# Reshaping a minibinder for a DUF86 domain-containing protein

Let us begin with a methionine. It sat on a helix of our target, a DUF86 domain-containing protein from Bacteroidota, offering a flexible, oily side chain right next to a charged glutamate. Facing it was a minibinder of 78 residues. Every structure here came from a model, and every effect on binding was computed from those structures rather than measured.

The target sequence: MQRKLLKYILDIESVIEEIESIKKKTQNDFNLFSEDIIFQRAVERDLEIIGEAIRKMIEINPEIQITASKNIIGLRNIISHAYDSVEPEMLWGIIQKNIPVLADEIRKLKAG

The starting binder: GLDAAYEKLKAAVENIGSLSLEELRAIYEELQPVMPGLGKEVFESEEPMSDEDYKKYFRSYGFLMIIEARLRELEAAQ

Predicted structure:
Amino acid sequence: MQRKLLKYILDIESVIEEIESIKKKTQNDFNLFSEDIIFQRAVERDLEIIGEAIRKMIEINPEIQITASKNIIGLRNIISHAYDSVEPEMLWGIIQKNIPVLADEIRKLKAG
Amino acid sequence: GLDAAYEKLKAAVENIGSLSLEELRAIYEELQPVMPGLGKEVFESEEPMSDEDYKKYFRSYGFLMIIEARLRELEAAQ
């Protein structure tokens, strides 16, 4: 595996661990998440990092199988262009649905 | 389409404390299966979707997850 590719895999893994920590600290409860802008801003940053890392990984190996990549890359573009903060419902949907799938895919890529 | 799903999910979340188990289940069962097709329209279309459509899609999915959590709570209380 290319050194750069492994770097991005490890970066994504680390950021997903932070997202899972945020889910735990908010008791997996949307209301607690929506009331704390610090958690929301952290997730926004985490998703930007993930989206950029996925884009770079695809540049290195276009055959990589990451099923949620287009959704997450598209979100990173929206976050980068947003003047205001992203709605918490939007962030919640992604961290509840897309992030667990990505975590499984990253684990498989790291093992292979 | 996406606009109709978004508005229905948004309204359900805005009124979530007053919706019965049966009402929540009906909304979830109607809209959960539609979301993958809406995702294809947003992400796999050859024509670019607007930033507003991306936001609506992700927000709609967030609403759906909120409804699911409430539905699970009410089911557990039976």

The binder laid its third helix across that methionine, M90, while its second helix met the target's K70 and N71. Each design mutated the running best, which at first was the starting binder.

## Y54N and K55E

We start with two mutations in the binder's third helix, where Y54 and K55 both leaned on the target's I78. According to the prediction, the Y54N and K55E variant bound worse than the running best. Neither new side chain could be placed reliably. Shorter, polar replacements may have covered the isoleucine poorly, but we cannot divide the blame.

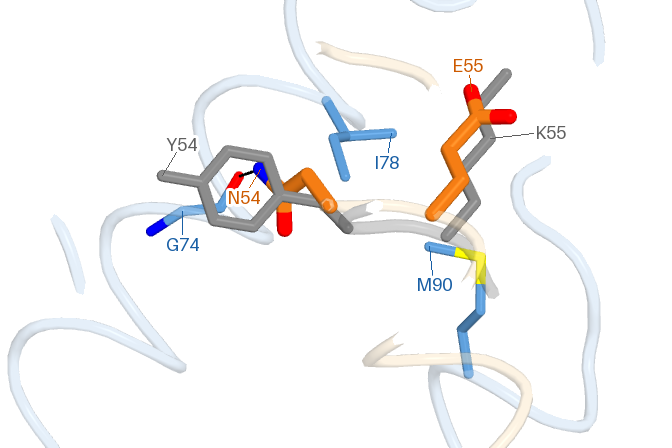
Y54N and K55E near target G74, I78 and M90, with old side chains in gray, new ones in orange and target residues in blue. Here and below, any dashes link polar atoms that lie close in one sampled model; a bond that most other predictions lack is treated as absent in the text.

## G62N

Binder G62 only grazed the target's E89, W92 and G93. Swapped into the running best, G62N impaired predicted binding. The model gave no dependable pose, but the helices may have approached too closely here to admit a side chain.

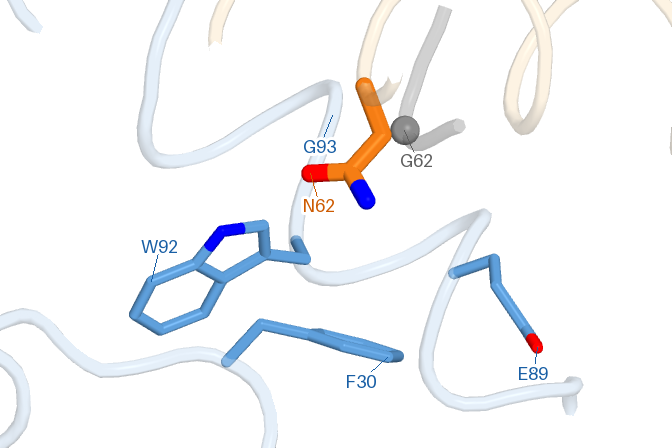
G62N beside target F30, E89, W92 and G93.

## F58Y

F58Y added a hydroxyl to a binder ring nestled among the target's N71, L75, M90 and I94. Computed binding was roughly preserved. The tyrosine's placement was uncertain, though its ring could plausibly have done the same job. The running best kept F58.

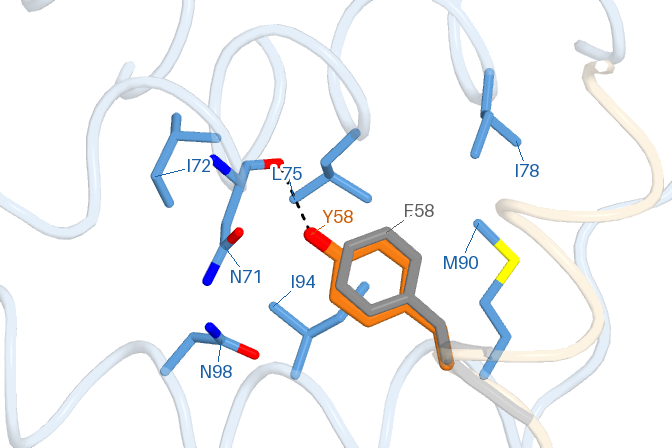
F58Y among target N71, L75, I78, M90 and I94.

## I66V

Binder I66 rested against the target's F30, and I66V trimmed it by one carbon. The variant was expected to keep about the affinity of the running best. No firm pose emerged, but valine, also branched and oily, seemed an adequate substitute. I66 stayed.

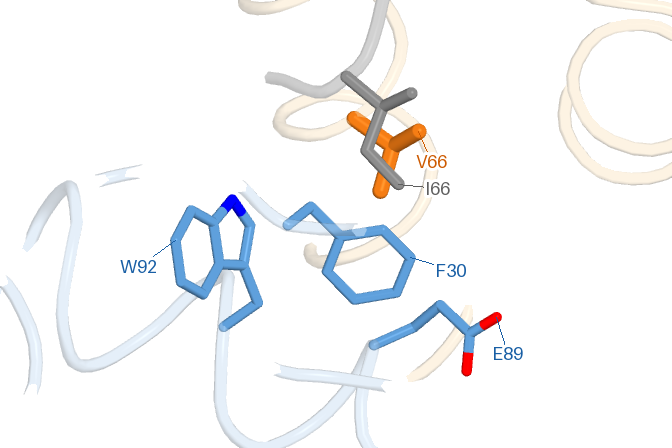
I66V near target F30, E89 and W92.

## D51L and Y61H

Binder D51 brushed the target's I78, while Y61 lay against the target's K97. Together, the model suggested, D51L and Y61H made the binder less potent at binding. Their new contacts remained unclear. Histidine may have covered the lysine's carbon chain less well, although either mutation could have been responsible.

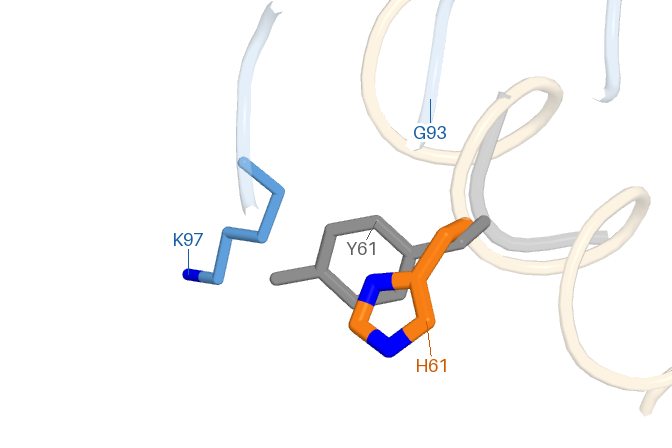
Y61H beside target G93 and K97.

## R59Y

Binder R59 lay along the target's E87 and M90. With R59Y in place, the binder was predicted to hold the target more loosely. The tyrosine had no trustworthy pose. Arginine probably suited this spot because it offered both a flexible stalk for the methionine and a positive charge near the glutamate.

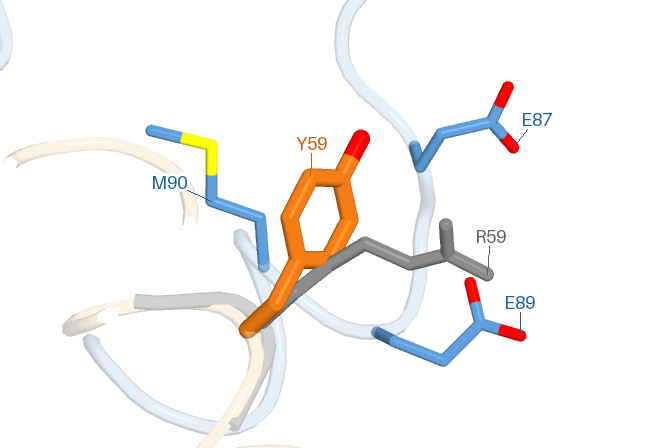
R59Y with target E87, E89 and M90.

## F43Y and K55R

Now consider mutations on two binder helices. F43, on the second, touched the target's K70 and N71 and made a backbone hydrogen bond to K70; K55, on the third, touched the target's I78. The prediction had the F43Y and K55R variant binding better than the running best.

Y43 still lay against K70 and N71 and now hydrogen-bonded to N71. R55 spanned I78 and M90 and formed a salt bridge with the target's E87. Both had added polar contacts while keeping their packing, so either might have helped. The pair was carried forward.

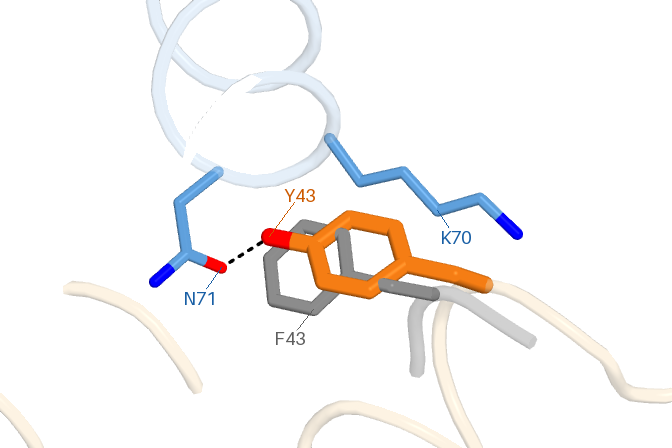
F43Y beside target K70 and N71.

## Y61D and G62Y

In this new running best, binder Y61 covered the target's G93, I94, K97 and N98, hydrogen-bonding to N98, while G62 skimmed the target's E89 and G93. Introduced together, Y61D and G62Y severely impaired modelled binding. Neither residue could be positioned with confidence. The pair may have emptied a well-filled site while crowding a tight one.

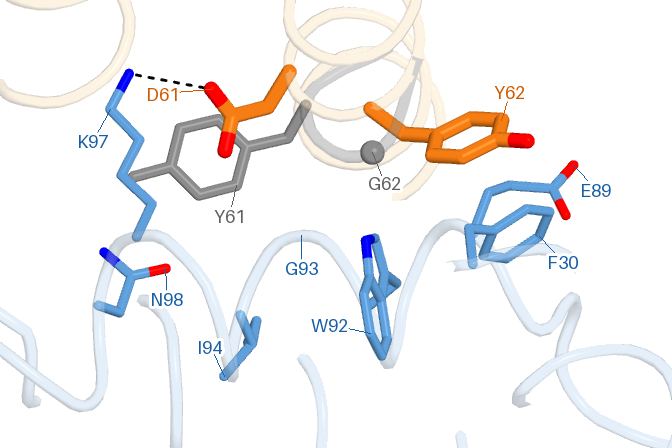
Y61D and G62Y near target E89, W92, G93, I94, K97 and N98.

## G39Y

Back on the binder's second helix, G39 had no consistent contact with the target. Predicted binding under G39Y improved. The new ring reached the target's K70 and N71, although binder R55 lost its salt bridge to E87. The added packing apparently outweighed that loss, and replacing glycine may also have steadied the helix. Y39 joined the running best.

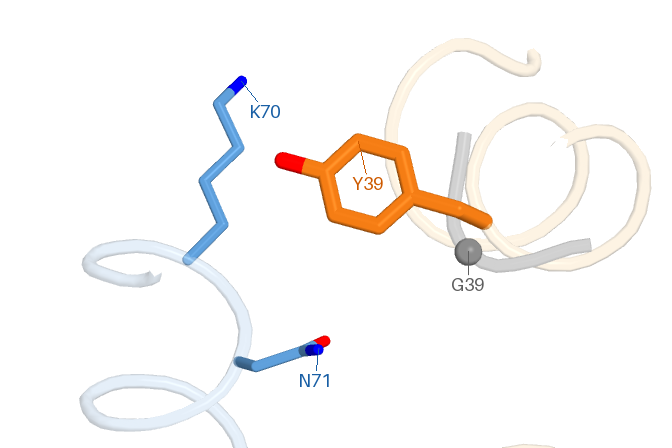
G39Y with target K70 and N71.

## R55K

By now binder R55 made only glancing contact with the target's I78, A82, V86 and M90, and R55K restored the original lysine. This variant was predicted to lose affinity.

K55 touched M90 and formed a salt bridge with the target's D84. Meanwhile, binder R59 gave up its packing and salt bridge at the target's E89 for a bridge to E87. That exchange may have been costly, though the contacts alone did not settle it. Arginine, now compared on its own, was preferred in this setting and stayed.

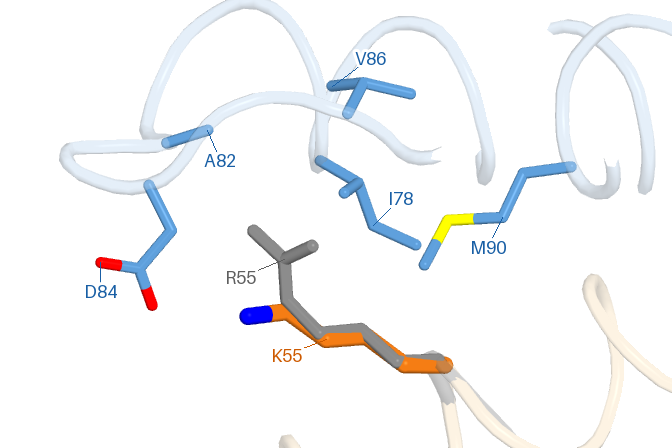
R55K near target I78, A82, D84, V86 and M90.

## Y61L

Y61L put leucine in place of the binder ring that lay over the target's G93, I94, K97 and N98. The model indicated that it rendered the binder far less potent at binding. No reliable pose was found. Oiliness alone was presumably insufficient, since leucine lacked both the flat face and the hydroxyl for N98.

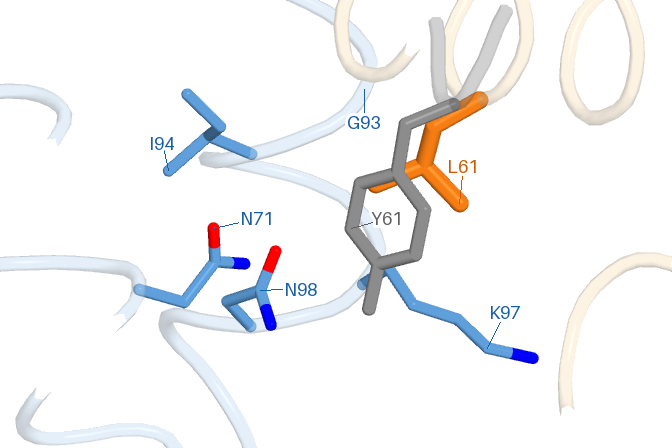
Y61L among target G93, I94, K97 and N98.

## I66Y

I66Y placed an aromatic ring where the binder's isoleucine met the target's F30. Once it was in place, computed binding became far looser. The ring's position was unresolved. Since the smaller valine had been tolerated earlier, a limit on size was the likely explanation.

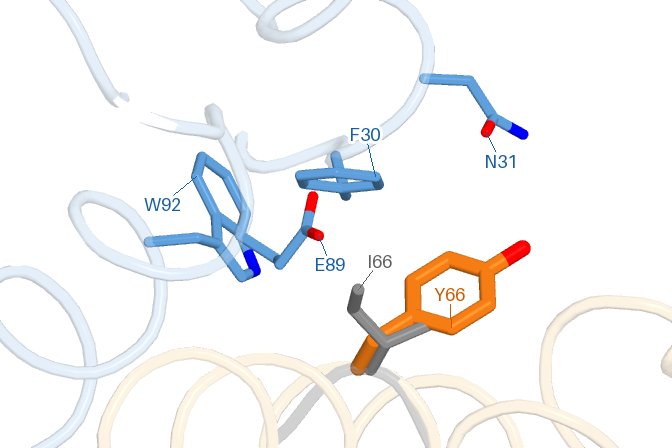
I66Y, laid onto the earlier design's pose, near target F30, N31, E89 and W92.

## F58L

Binder F58 now touched the target's N71, G74, L75, I78, M90 and I94. By the prediction, the F58L variant bound far worse than the running best. Leucine reached only L75 and M90. Elsewhere, binder Y39 lost contact with the target's K70, and binder Y61 with I94. Recall that tyrosine had been tolerated here: a full ring seemed necessary to fill this hydrophobic patch and seat its neighbours.

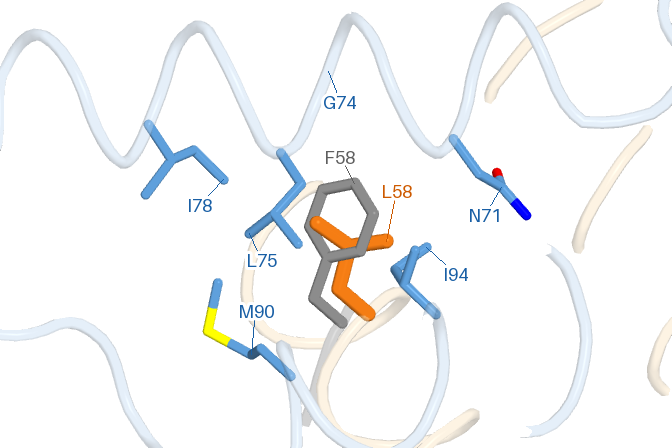
F58L among target N71, G74, L75, I78, M90 and I94.

## Y61R

Y61R brought a long, positive side chain to the binder position that covered the target's G93, I94, K97 and N98. Swapped into the running best, it sharply weakened predicted binding. Without a credible pose, we can only infer that losing the ring hurt, perhaps compounded by repulsion from K97.

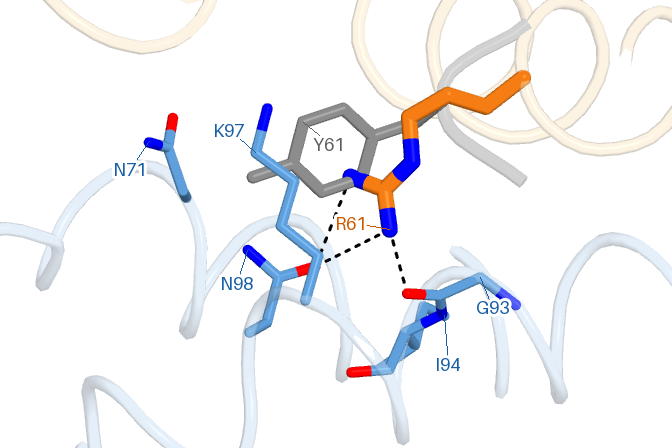
Y61R near target G93, I94, K97 and N98.

## M65Q

One helical turn along, binder M65 rested on the target's Q96 and K97. Under M65Q, modelled binding improved. Glutamine kept only the contact with K97, but binder E68 gained a salt bridge to that lysine. A polar side chain may have suited this polar spot and let the charges pair. Q65 was carried forward.

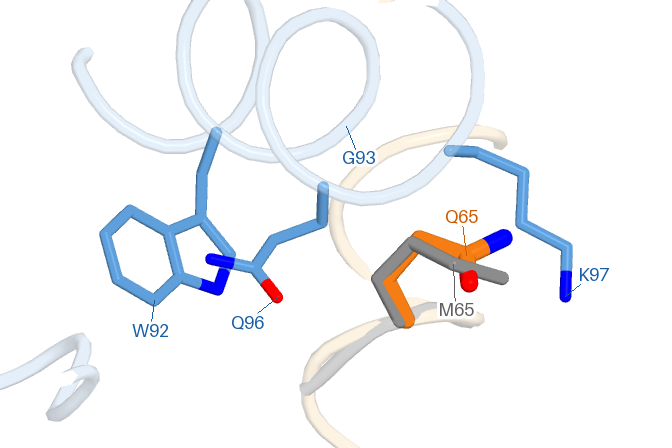
M65Q beside target W92, G93, Q96 and K97.

## Y54T

Binder Y54 now scarcely reached the target's I78, and Y54T replaced its ring with a small, branched side chain. The variant was expected to lose affinity. Threonine actually packed against I78, so the contacts did not explain the result. Its weaker preference for helices was one possibility. Y54 stayed.

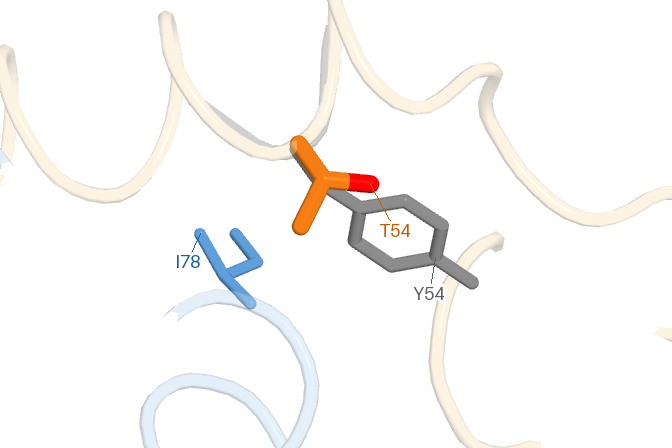
Y54T next to target I78.

## G39Y, F43Y, K55R and M65Q together

The overall best design carried these four mutations, and its predicted binding was far better than that of the start.

Its sequence: GLDAAYEKLKAAVENIGSLSLEELRAIYEELQPVMPGLYKEVYESEEPMSDEDYRKYFRSYGFLQIIEARLRELEAAQ

Its interface was modelled with confidence. Binder Y39 and Y43 met the target's K70, Y43 and Y57 hydrogen-bonded to the target's N71, and the third helix covered the surface around our methionine.

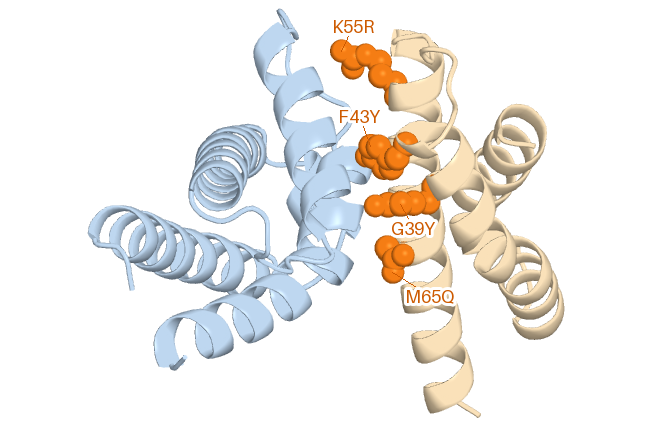
The final complex, with the target in pale blue, the binder in pale orange and side chains that differ from the start as orange spheres.

So what did this target want from a binder? Above all, the predictions favored an aromatic ring at binder position 58, over the target's L75, M90 and I94, and tyrosine at 61, against the target's K97 and N98. They favored tyrosine at 39 near the target's K70, with another at 43, though that one was never tested alone. Arginines suited 55 and 59, near the target's acidic E87 and E89, and glutamine suited 65, with binder E68 pairing with K97.

The predictions also favored restraint: glycine at 62, isoleucine or valine at 66, and the original tyrosine at 54. The changes to avoid most were taking the ring away from 58 or 61 and forcing one into 66.